Nanobody replacements at an acidic site on the protease Prp

Acidic side chains are well solvated, and a binder that covers them has to make up for the water it displaces. That was the problem posed by this site on the ribosomal-processing cysteine protease Prp from Lapidilactobacillus, where carboxylates lay among small polar and aliphatic residues on a helix and its neighboring loops and strands. The binder was a nanobody (VHH) of 115 residues. No binding was measured: every structure and outcome here came from computation.

Target sequence: MIQVVLHHEGDLTTPIDGYRIYGHANYAEKGQDIVCAAVSVLSVTITDELEAPIIESHSDNTLGVTQFKDCPENRVLINALEHGLRSIQRDYGGFIAVNDATGGW

Starting nanobody: EVQLVESGGGLVQTGDSLRLSCAASGSDLPFNNMAWFRQAPGKQRELVARVILTGKTFYADFAKVRFTISRDTAKQTVYLQMSSLRPEDTAVYYCAVRLGYRMYWGQGTQVTVSS

A model of the two together, with the target as the first chain:
Amino acid sequence: MIQVVLHHEGDLTTPIDGYRIYGHANYAEKGQDIVCAAVSVLSVTITDELEAPIIESHSDNTLGVTQFKDCPENRVLINALEHGLRSIQRDYGGFIAVNDATGGW
Amino acid sequence: EVQLVESGGGLVQTGDSLRLSCAASGSDLPFNNMAWFRQAPGKQRELVARVILTGKTFYADFAKVRFTISRDTAKQTVYLQMSSLRPEDTAVYYCAVRLGYRMYWGQGTQVTVSS
């Protein structure tokens, strides 16, 4: 199951200021897993476009972004990331979990 | 296996220009993100510049005016053109590439700028 943690700077109504994505969907065999592919393309593309991100990824299946510039361009990208991930969860809820966090990581 | 080979470092004088190169190999797919970082003695490694798959570039504030990142996709090679070099640019310069979630690092090339 893919685990997504969307971190908020204050309470759950405040902007997302970081995220972690880890694990495997196990929806299908490697190379045929459309859930893993959808999450990977979305997260990699958005992360690449961020201005001044701090990325702590160290493996093939773990991505962490703990900080990025507070700017309108990044907010649009993060909104798209959230909406895309929650949309995948809606359609494939047994294979991806999207959770919100506050405070410490 | 992904491999990165940096070249072009050396000893130069203040005001000189220098071009760093990094050849990446070990993947049939283009790298998503190719970057230069630097680390001065006793300091944290810091981003200098990066270029993403689409060709869009990003620079640290200190690099925006004096440095230019470019890429030759056919050669899987990233370049850092450094101009108006200063003693504070003295550092080990590291090439880095991203493929998927994973980040790969070169061994680094020393750049030393004398006054």
């Amino acid at each position: 199951m893919i685990q997504v943690v969307l971190h908020h700077e204050g309470d759950l109504t405040t902007p997302i200021d970081g995220y972690r994505i880890y694990g495997h969907a196990n929806y299908a065999e490697k190379g045929q897993d459309i859930v893993c592919a959808a999450v990977s393309v979305l997260s990699v593309t958005i992360t690449d476009e961020l201005e001044a991100p701090i990325i702590e990824s160290h493996s093939d299946n773990t991505l962490g972004v703990t900080q990025f510039k507070d700017c309108p361009e990044n907010r649009v990208l993060i909104n798209a990331l959230e909406h895309g991930l929650r949309s995948i969860q809606r359609d494939y809820g047994g294979f991806i979990a999207v959770n919100d966090a506050t405070g410490g990581w | 296996e992904v491999q990165l080979v940096e070249s072009g470092g050396g000893l130069v004088q203040t005001g000189d220009s220098l071009r760093l190169s990094c050849a990446a190999s070990g993947s049939d797919l283009p790298f998503n993100n190719m970057a230069w970082f630097r680390q001065a003695p006793g300091k944290q490694r810091e981003l200098v510049a990066r270029v993403i798959l689409t060709g869009k570039t990003f620079y640290a504030d200190f690099a925006k005016v004096r440095f230019t990142i470019s890429r030759d996709t056919a050669k899987q090679t990233v370049y850092l053109q450094m101009s108006s070099l200063r003693p504070e640019d003295t550092a080990v310069y590291y090439c880095a590439v991203r493929l998927g979630y994973r980040m790969y690092w070169g061994q680094g090339t020393q750049v030393t700028v004398s006054s």

Residues are numbered sequentially along each chain, not by an antibody scheme. Each mutant was made from the working design, meaning the best design up to that point, and compared with it.

Mutant 1. The replacement was asparagine 32 to isoleucine, in CDR1, where the asparagine had rested against the target's Val44. This mutant was predicted to bind far less tightly than the working design and was dropped. It could not be placed reliably on the target, so no new contacts could be read. Isoleucine might seem a natural partner for valine, but its branch close to the backbone may have crowded the helix or distorted CDR1.

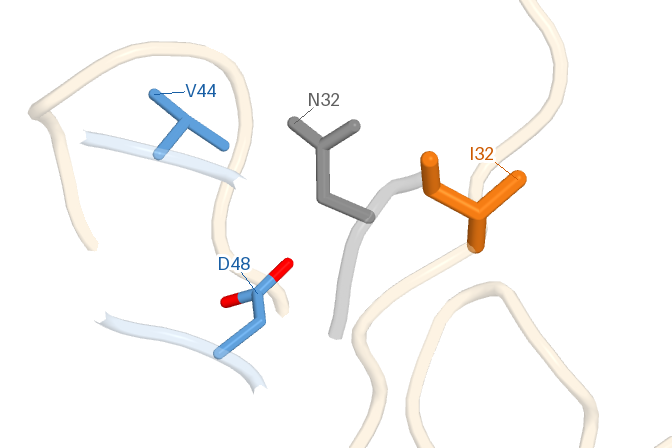
Asparagine 32 to isoleucine, overlaid on the earlier pose near target Val44 and Asp48, with the old side chain gray, the new one orange and target residues blue. Only one of the repeated predictions is pictured each time, with dashes for its possible hydrogen bonds; a bond that most other predictions lack is treated as absent in the text.

Mutant 2. In CDR2, phenylalanine 58 to isoleucine replaced a ring that had lain against the target's Glu49 and Glu51. The result was a much looser predicted binder than the working design, and it was set aside. Its position on the target was uncertain. A flat ring can cover the methylene groups of glutamate side chains, and the shorter, branched isoleucine probably could not span the same surface.

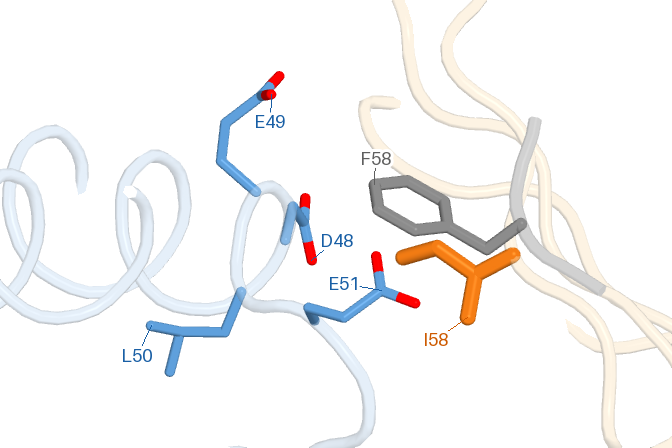
Phenylalanine 58 to isoleucine, with target Asp48, Glu49, Leu50 and Glu51.

Mutant 3. Lysine 56 to phenylalanine changed a CDR2 residue that had formed a salt bridge with the target's Glu49. Against the working design, this mutant ranked far lower for predicted binding and was not kept. No dependable complex emerged. The likely cost was the positive charge, since a phenyl ring is a poor substitute for an ammonium group beside a carboxylate.

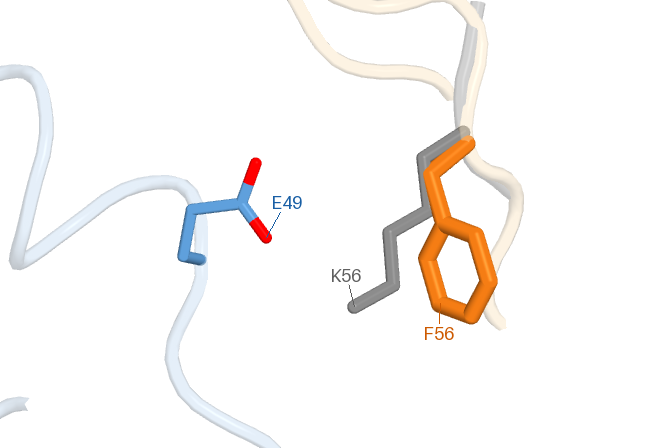
Lysine 56 to phenylalanine, overlaid on the earlier pose beside target Glu49.

Mutant 4. Arginine 50 to tryptophan altered the CDR2 residue that had hydrogen bonded to the backbone of the target's Asp48 and Leu50. Afterwards the nanobody was expected to hold the target much more loosely than the working design did, so the arginine stayed. The modelled binding mode was too uncertain to interpret. Arginine can donate hydrogen bonds to several carbonyls at the end of a helix, whereas tryptophan's single donor on a rigid ring probably could not.

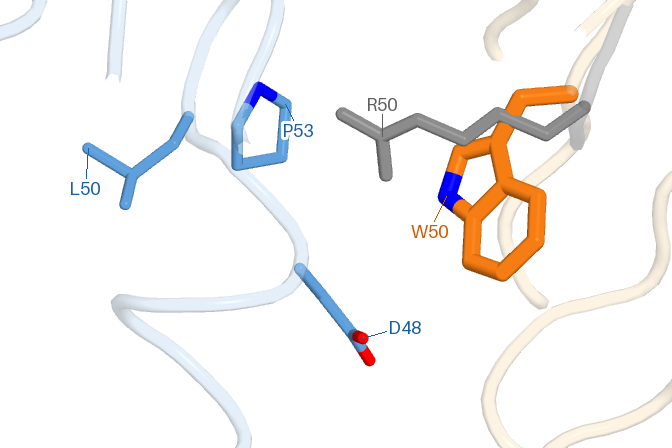
Arginine 50 to tryptophan, overlaid on the earlier pose near target Asp48, Leu50 and Pro53.

Mutant 5. Glycine 100 to alanine added a methyl group in CDR3, at a residue that had only grazed the target's Val44. Predicted binding dropped sharply from that of the working design, and the mutant was discarded. It had no well-defined placement. So light a contact did not explain the loss, but the loop may have needed a backbone conformation peculiar to glycine, or lacked room for a side chain.

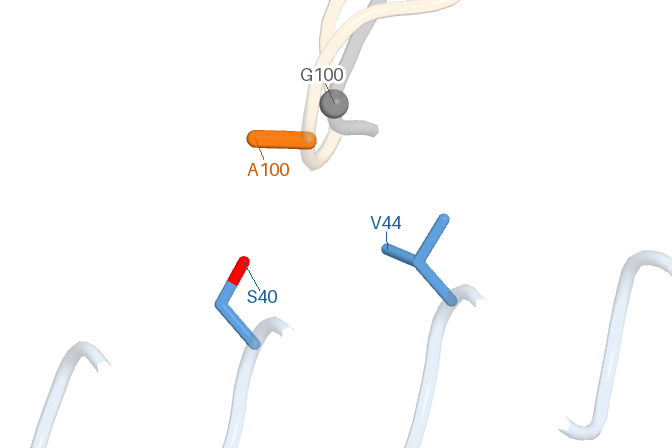
Glycine 100 to alanine, with target Ser40 and Val44.

Mutant 6. Arginine 50 to lysine kept the positive charge at the position that had bonded to the backbone of target Asp48 and Leu50. This mutant was computed to bind far more weakly than the working design and was rejected. Its contacts could not be assigned with confidence. Charge alone was apparently insufficient, which suggested that the reach and planar spread of arginine's donors mattered.

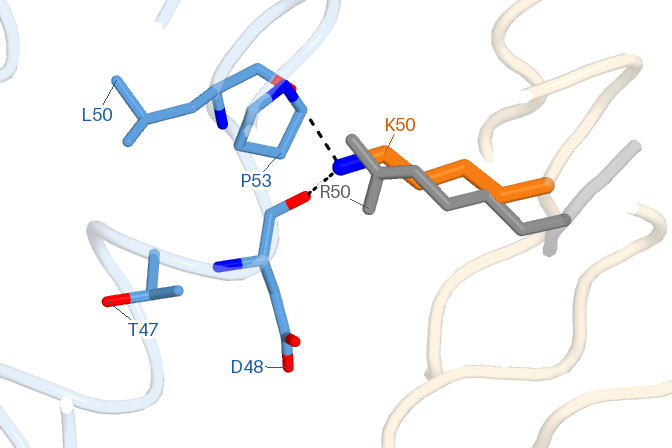
Arginine 50 to lysine, with target Thr47, Asp48, Leu50 and Pro53.

Mutant 7. Tyrosine 101 to glycine removed a CDR3 side chain that had hydrogen bonded to the target's Ser43 and nestled against Ser43, Val44, Asp60, Asn61, Thr62 and Leu63. The tyrosine's backbone had also bonded to target Ser57. The resulting nanobody was a far looser binder than the working design in the prediction, and it went no further. No credible docked arrangement remained. The tyrosine had probably been an anchor, filling the space between the helix and the neighboring loop and strand.

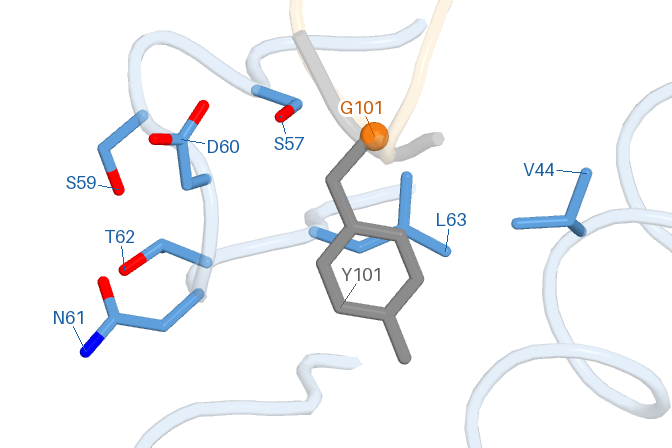
Tyrosine 101 to glycine, overlaid on the earlier pose among target Val44, Ser57 and Ser59 through Leu63.

Mutant 8. Asparagine 33 to glutamate changed a CDR1 residue that had been in marginal contact with the target's Asp48. Compared with the working design, it ranked much lower for computed binding and was not adopted. The model did not settle on a trustworthy complex. A longer, negatively charged side chain would probably repel Asp48, and might also compete with it for the nanobody's Arg98, its salt-bridge partner.

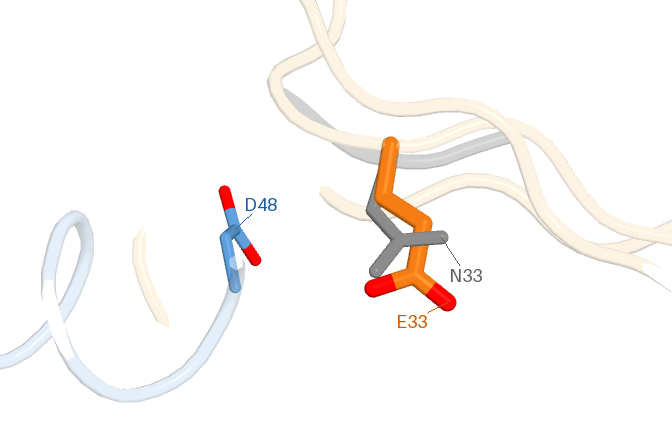
Asparagine 33 to glutamate, overlaid on the earlier pose beside target Asp48.

Mutant 9. Arginine 50 to leucine put an aliphatic side chain in place of the one that had bonded to the main chain of target Asp48 and Leu50. The nanobody was then predicted to grip the target far more loosely than the working design did, and the replacement was dropped. Its orientation was unresolved. Leucine has no side-chain donor, and taken with tryptophan and lysine, the result pointed to a specific need for the guanidinium group.

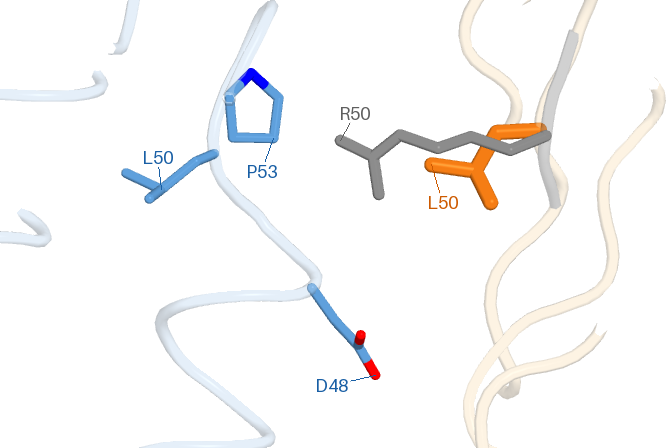
Arginine 50 to leucine, overlaid on the earlier pose near target Asp48, Leu50 and Pro53.

Mutant 10. Lysine 56 to tyrosine placed a phenol where the lysine had paired with the target's Glu49. Expected binding fell steeply relative to the working design, which was retained. The prediction gave no reliable view of the interface. A hydroxyl can hydrogen bond to a carboxylate, but tyrosine, like phenylalanine, presumably could not stand in for a flexible, charged side chain.

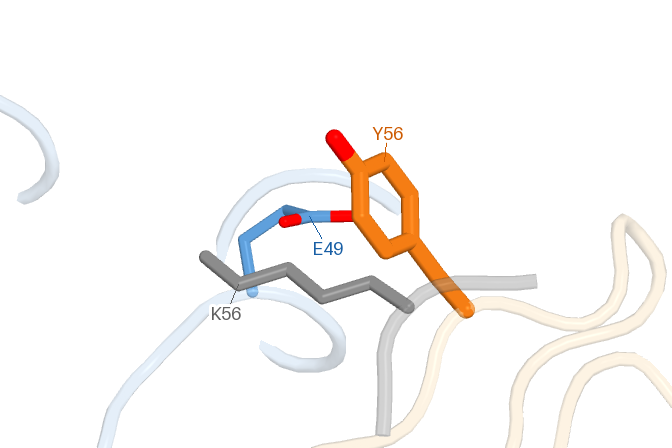
Lysine 56 to tyrosine, with target Glu49.

Mutant 11. Glycine 100 to phenylalanine introduced a large ring where the glycine had just brushed the target's Val44. This mutant was modelled as binding much less tightly than the working design and was left behind. Where it would sit was unclear. With both a methyl and a benzyl group faring badly, tight space or a glycine-dependent turn just before the nanobody's Tyr101 remained plausible explanations.

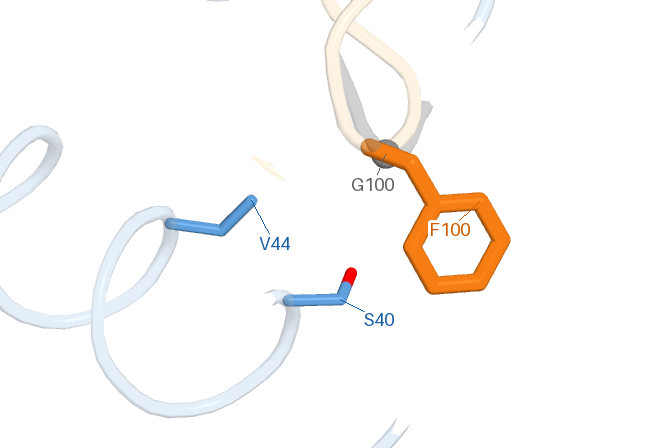
Glycine 100 to phenylalanine, with target Ser40 and Val44.

Mutant 12. Asparagine 33 to serine shortened the CDR1 side chain that had lightly touched the target's Asp48. The result was a tighter predicted binder than the working design, and it became the new working design. Ser33 still met Asp48 only marginally. Elsewhere, the nanobody's Arg50 gained packing against target Pro53, while its Tyr101 lost the backbone hydrogen bond to target Ser57. These shifts did not clearly explain the gain, although a small neutral residue may have fitted beside Asp48 more easily than asparagine, without glutamate's repulsion.

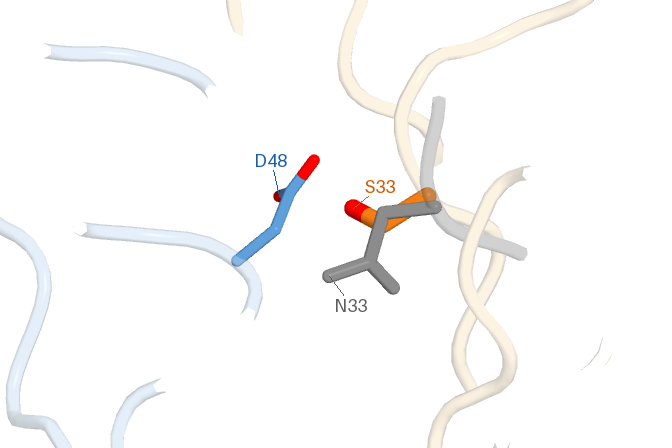
Asparagine 33 to serine, with target Asp48.

Mutant 13. Lysine 56 to tyrosine was tried again, now with Ser33 present, at the residue that had formed the salt bridge to target Glu49. Against the new working design it ranked far lower for predicted binding, and the lysine stayed. Once more the complex was poorly determined. The same result in both backgrounds supported the inference that Glu49 needed its charged partner.

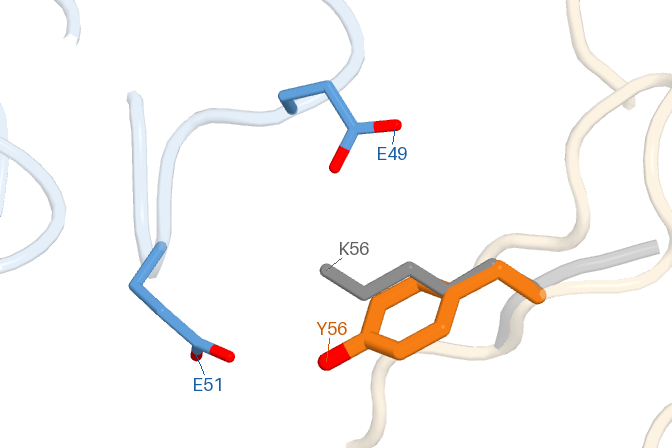
Lysine 56 to tyrosine in the Ser33 design, overlaid on the earlier pose near target Glu49 and Glu51.

Mutant 14. Phenylalanine 58 to arginine put a positive charge where the ring had covered the target's Glu49 and Glu51. The nanobody's computed hold on the target became much looser than that of the working design, and the mutant was not pursued. No convincing binding geometry was found. Two nearby glutamates might seem to invite an arginine, but this result and the isoleucine one suggested that the aromatic face mattered more than charge or greasiness alone.

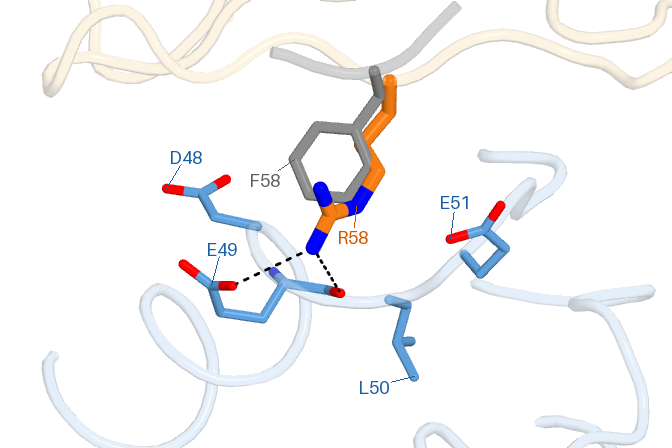
Phenylalanine 58 to arginine, with target Asp48, Glu49, Leu50 and Glu51.

Mutant 15. Leucine 29 to serine changed a CDR1 residue that had made no persistent contact with the target. Predicted binding rose above that of the working design, and the replacement was carried forward alongside Ser33. Ser29 also made no lasting contact. The nanobody's Tyr101 recovered its backbone hydrogen bond to target Ser57 and packed against Asp60, and its Arg102 came to rest against target Ser59, while Arg50 lost its contact with target Pro53. The effect was presumably indirect, perhaps a change in CDR1 that let CDR3 settle differently.

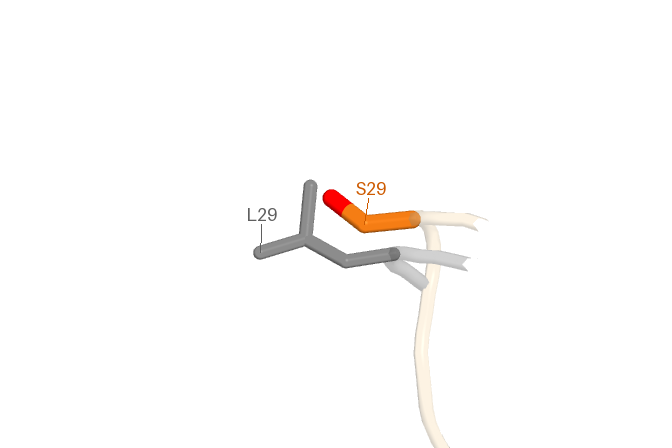
Leucine 29 to serine, with no target residue near enough to be drawn.

Mutant 16. Isoleucine 52 to tyrosine enlarged a CDR2 residue that had sat against the target's Asp48 and Glu49. This mutant was predicted to bind far less tightly than the working design and was not kept. Tyr52 touched Asp48 but no longer Glu49. The nanobody's Arg50 also lost its hydrogen bonds to the backbone of target Asp48 and Leu50, and its Asn32 lost contact with target Val44. The larger ring probably wedged the nanobody away from the helix.

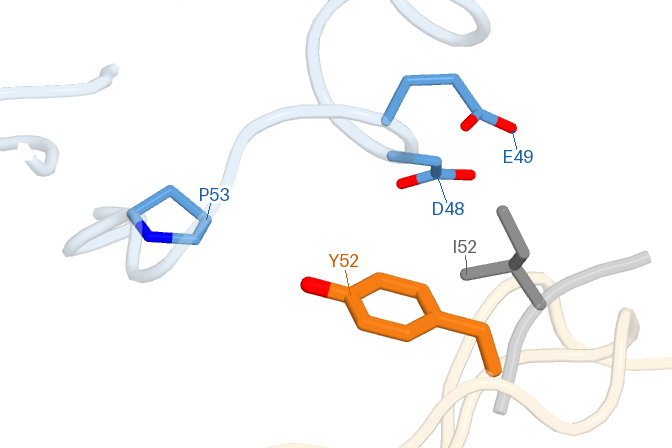
Isoleucine 52 to tyrosine, with target Asp48, Glu49 and Pro53.

The best design overall was mutant 15, which carried asparagine 33 to serine and leucine 29 to serine. It ranked far above the starting nanobody for predicted binding, although its modelled interface was only moderately confident.

Final nanobody: EVQLVESGGGLVQTGDSLRLSCAASGSDSPFNSMAWFRQAPGKQRELVARVILTGKTFYADFAKVRFTISRDTAKQTVYLQMSSLRPEDTAVYYCAVRLGYRMYWGQGTQVTVSS

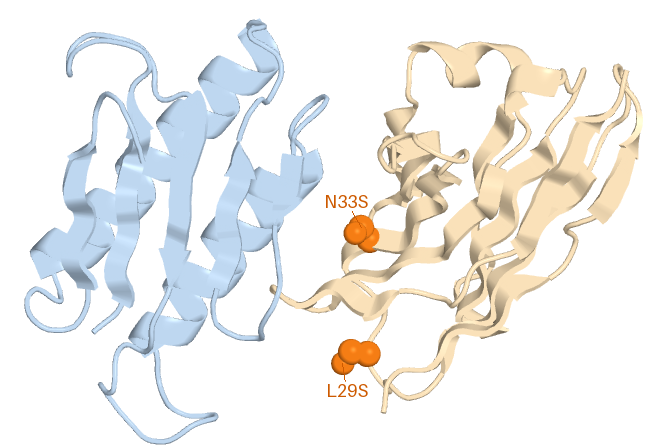
The whole final complex, with the target pale blue, the nanobody pale orange and the side chains of Ser29 and Ser33 as orange spheres.

For this target, the predictions favored a binder that met the acidic helix with well-placed basic groups: Arg50 for the backbone of target Asp48 and Leu50, and Lys56 for target Glu49. Arg98 paired with target Asp48 and Arg102 lay against target Ser59 and Asp60, but neither was varied. The favored packing came from a compact Ile52 against target Asp48 and Glu49, an aromatic Phe58 over Glu49 and Glu51, and Asn32 beside Val44. Tyr101 made the broadest contact, bonding to target Ser43 and Ser57 and, in the final design, also reaching Ile21.

The predictions disfavored a side chain at binder position 100, an acid at 33, isoleucine at 32, a bulky ring at 52, and loss of the ring at 58 or 101. They also disfavored aromatic residues at 56 and every substitute tried for Arg50, even lysine. What they favored was leaving those core contacts intact and placing small, neutral serines at CDR1 positions 29 and 33, which had little or no direct contact with the target.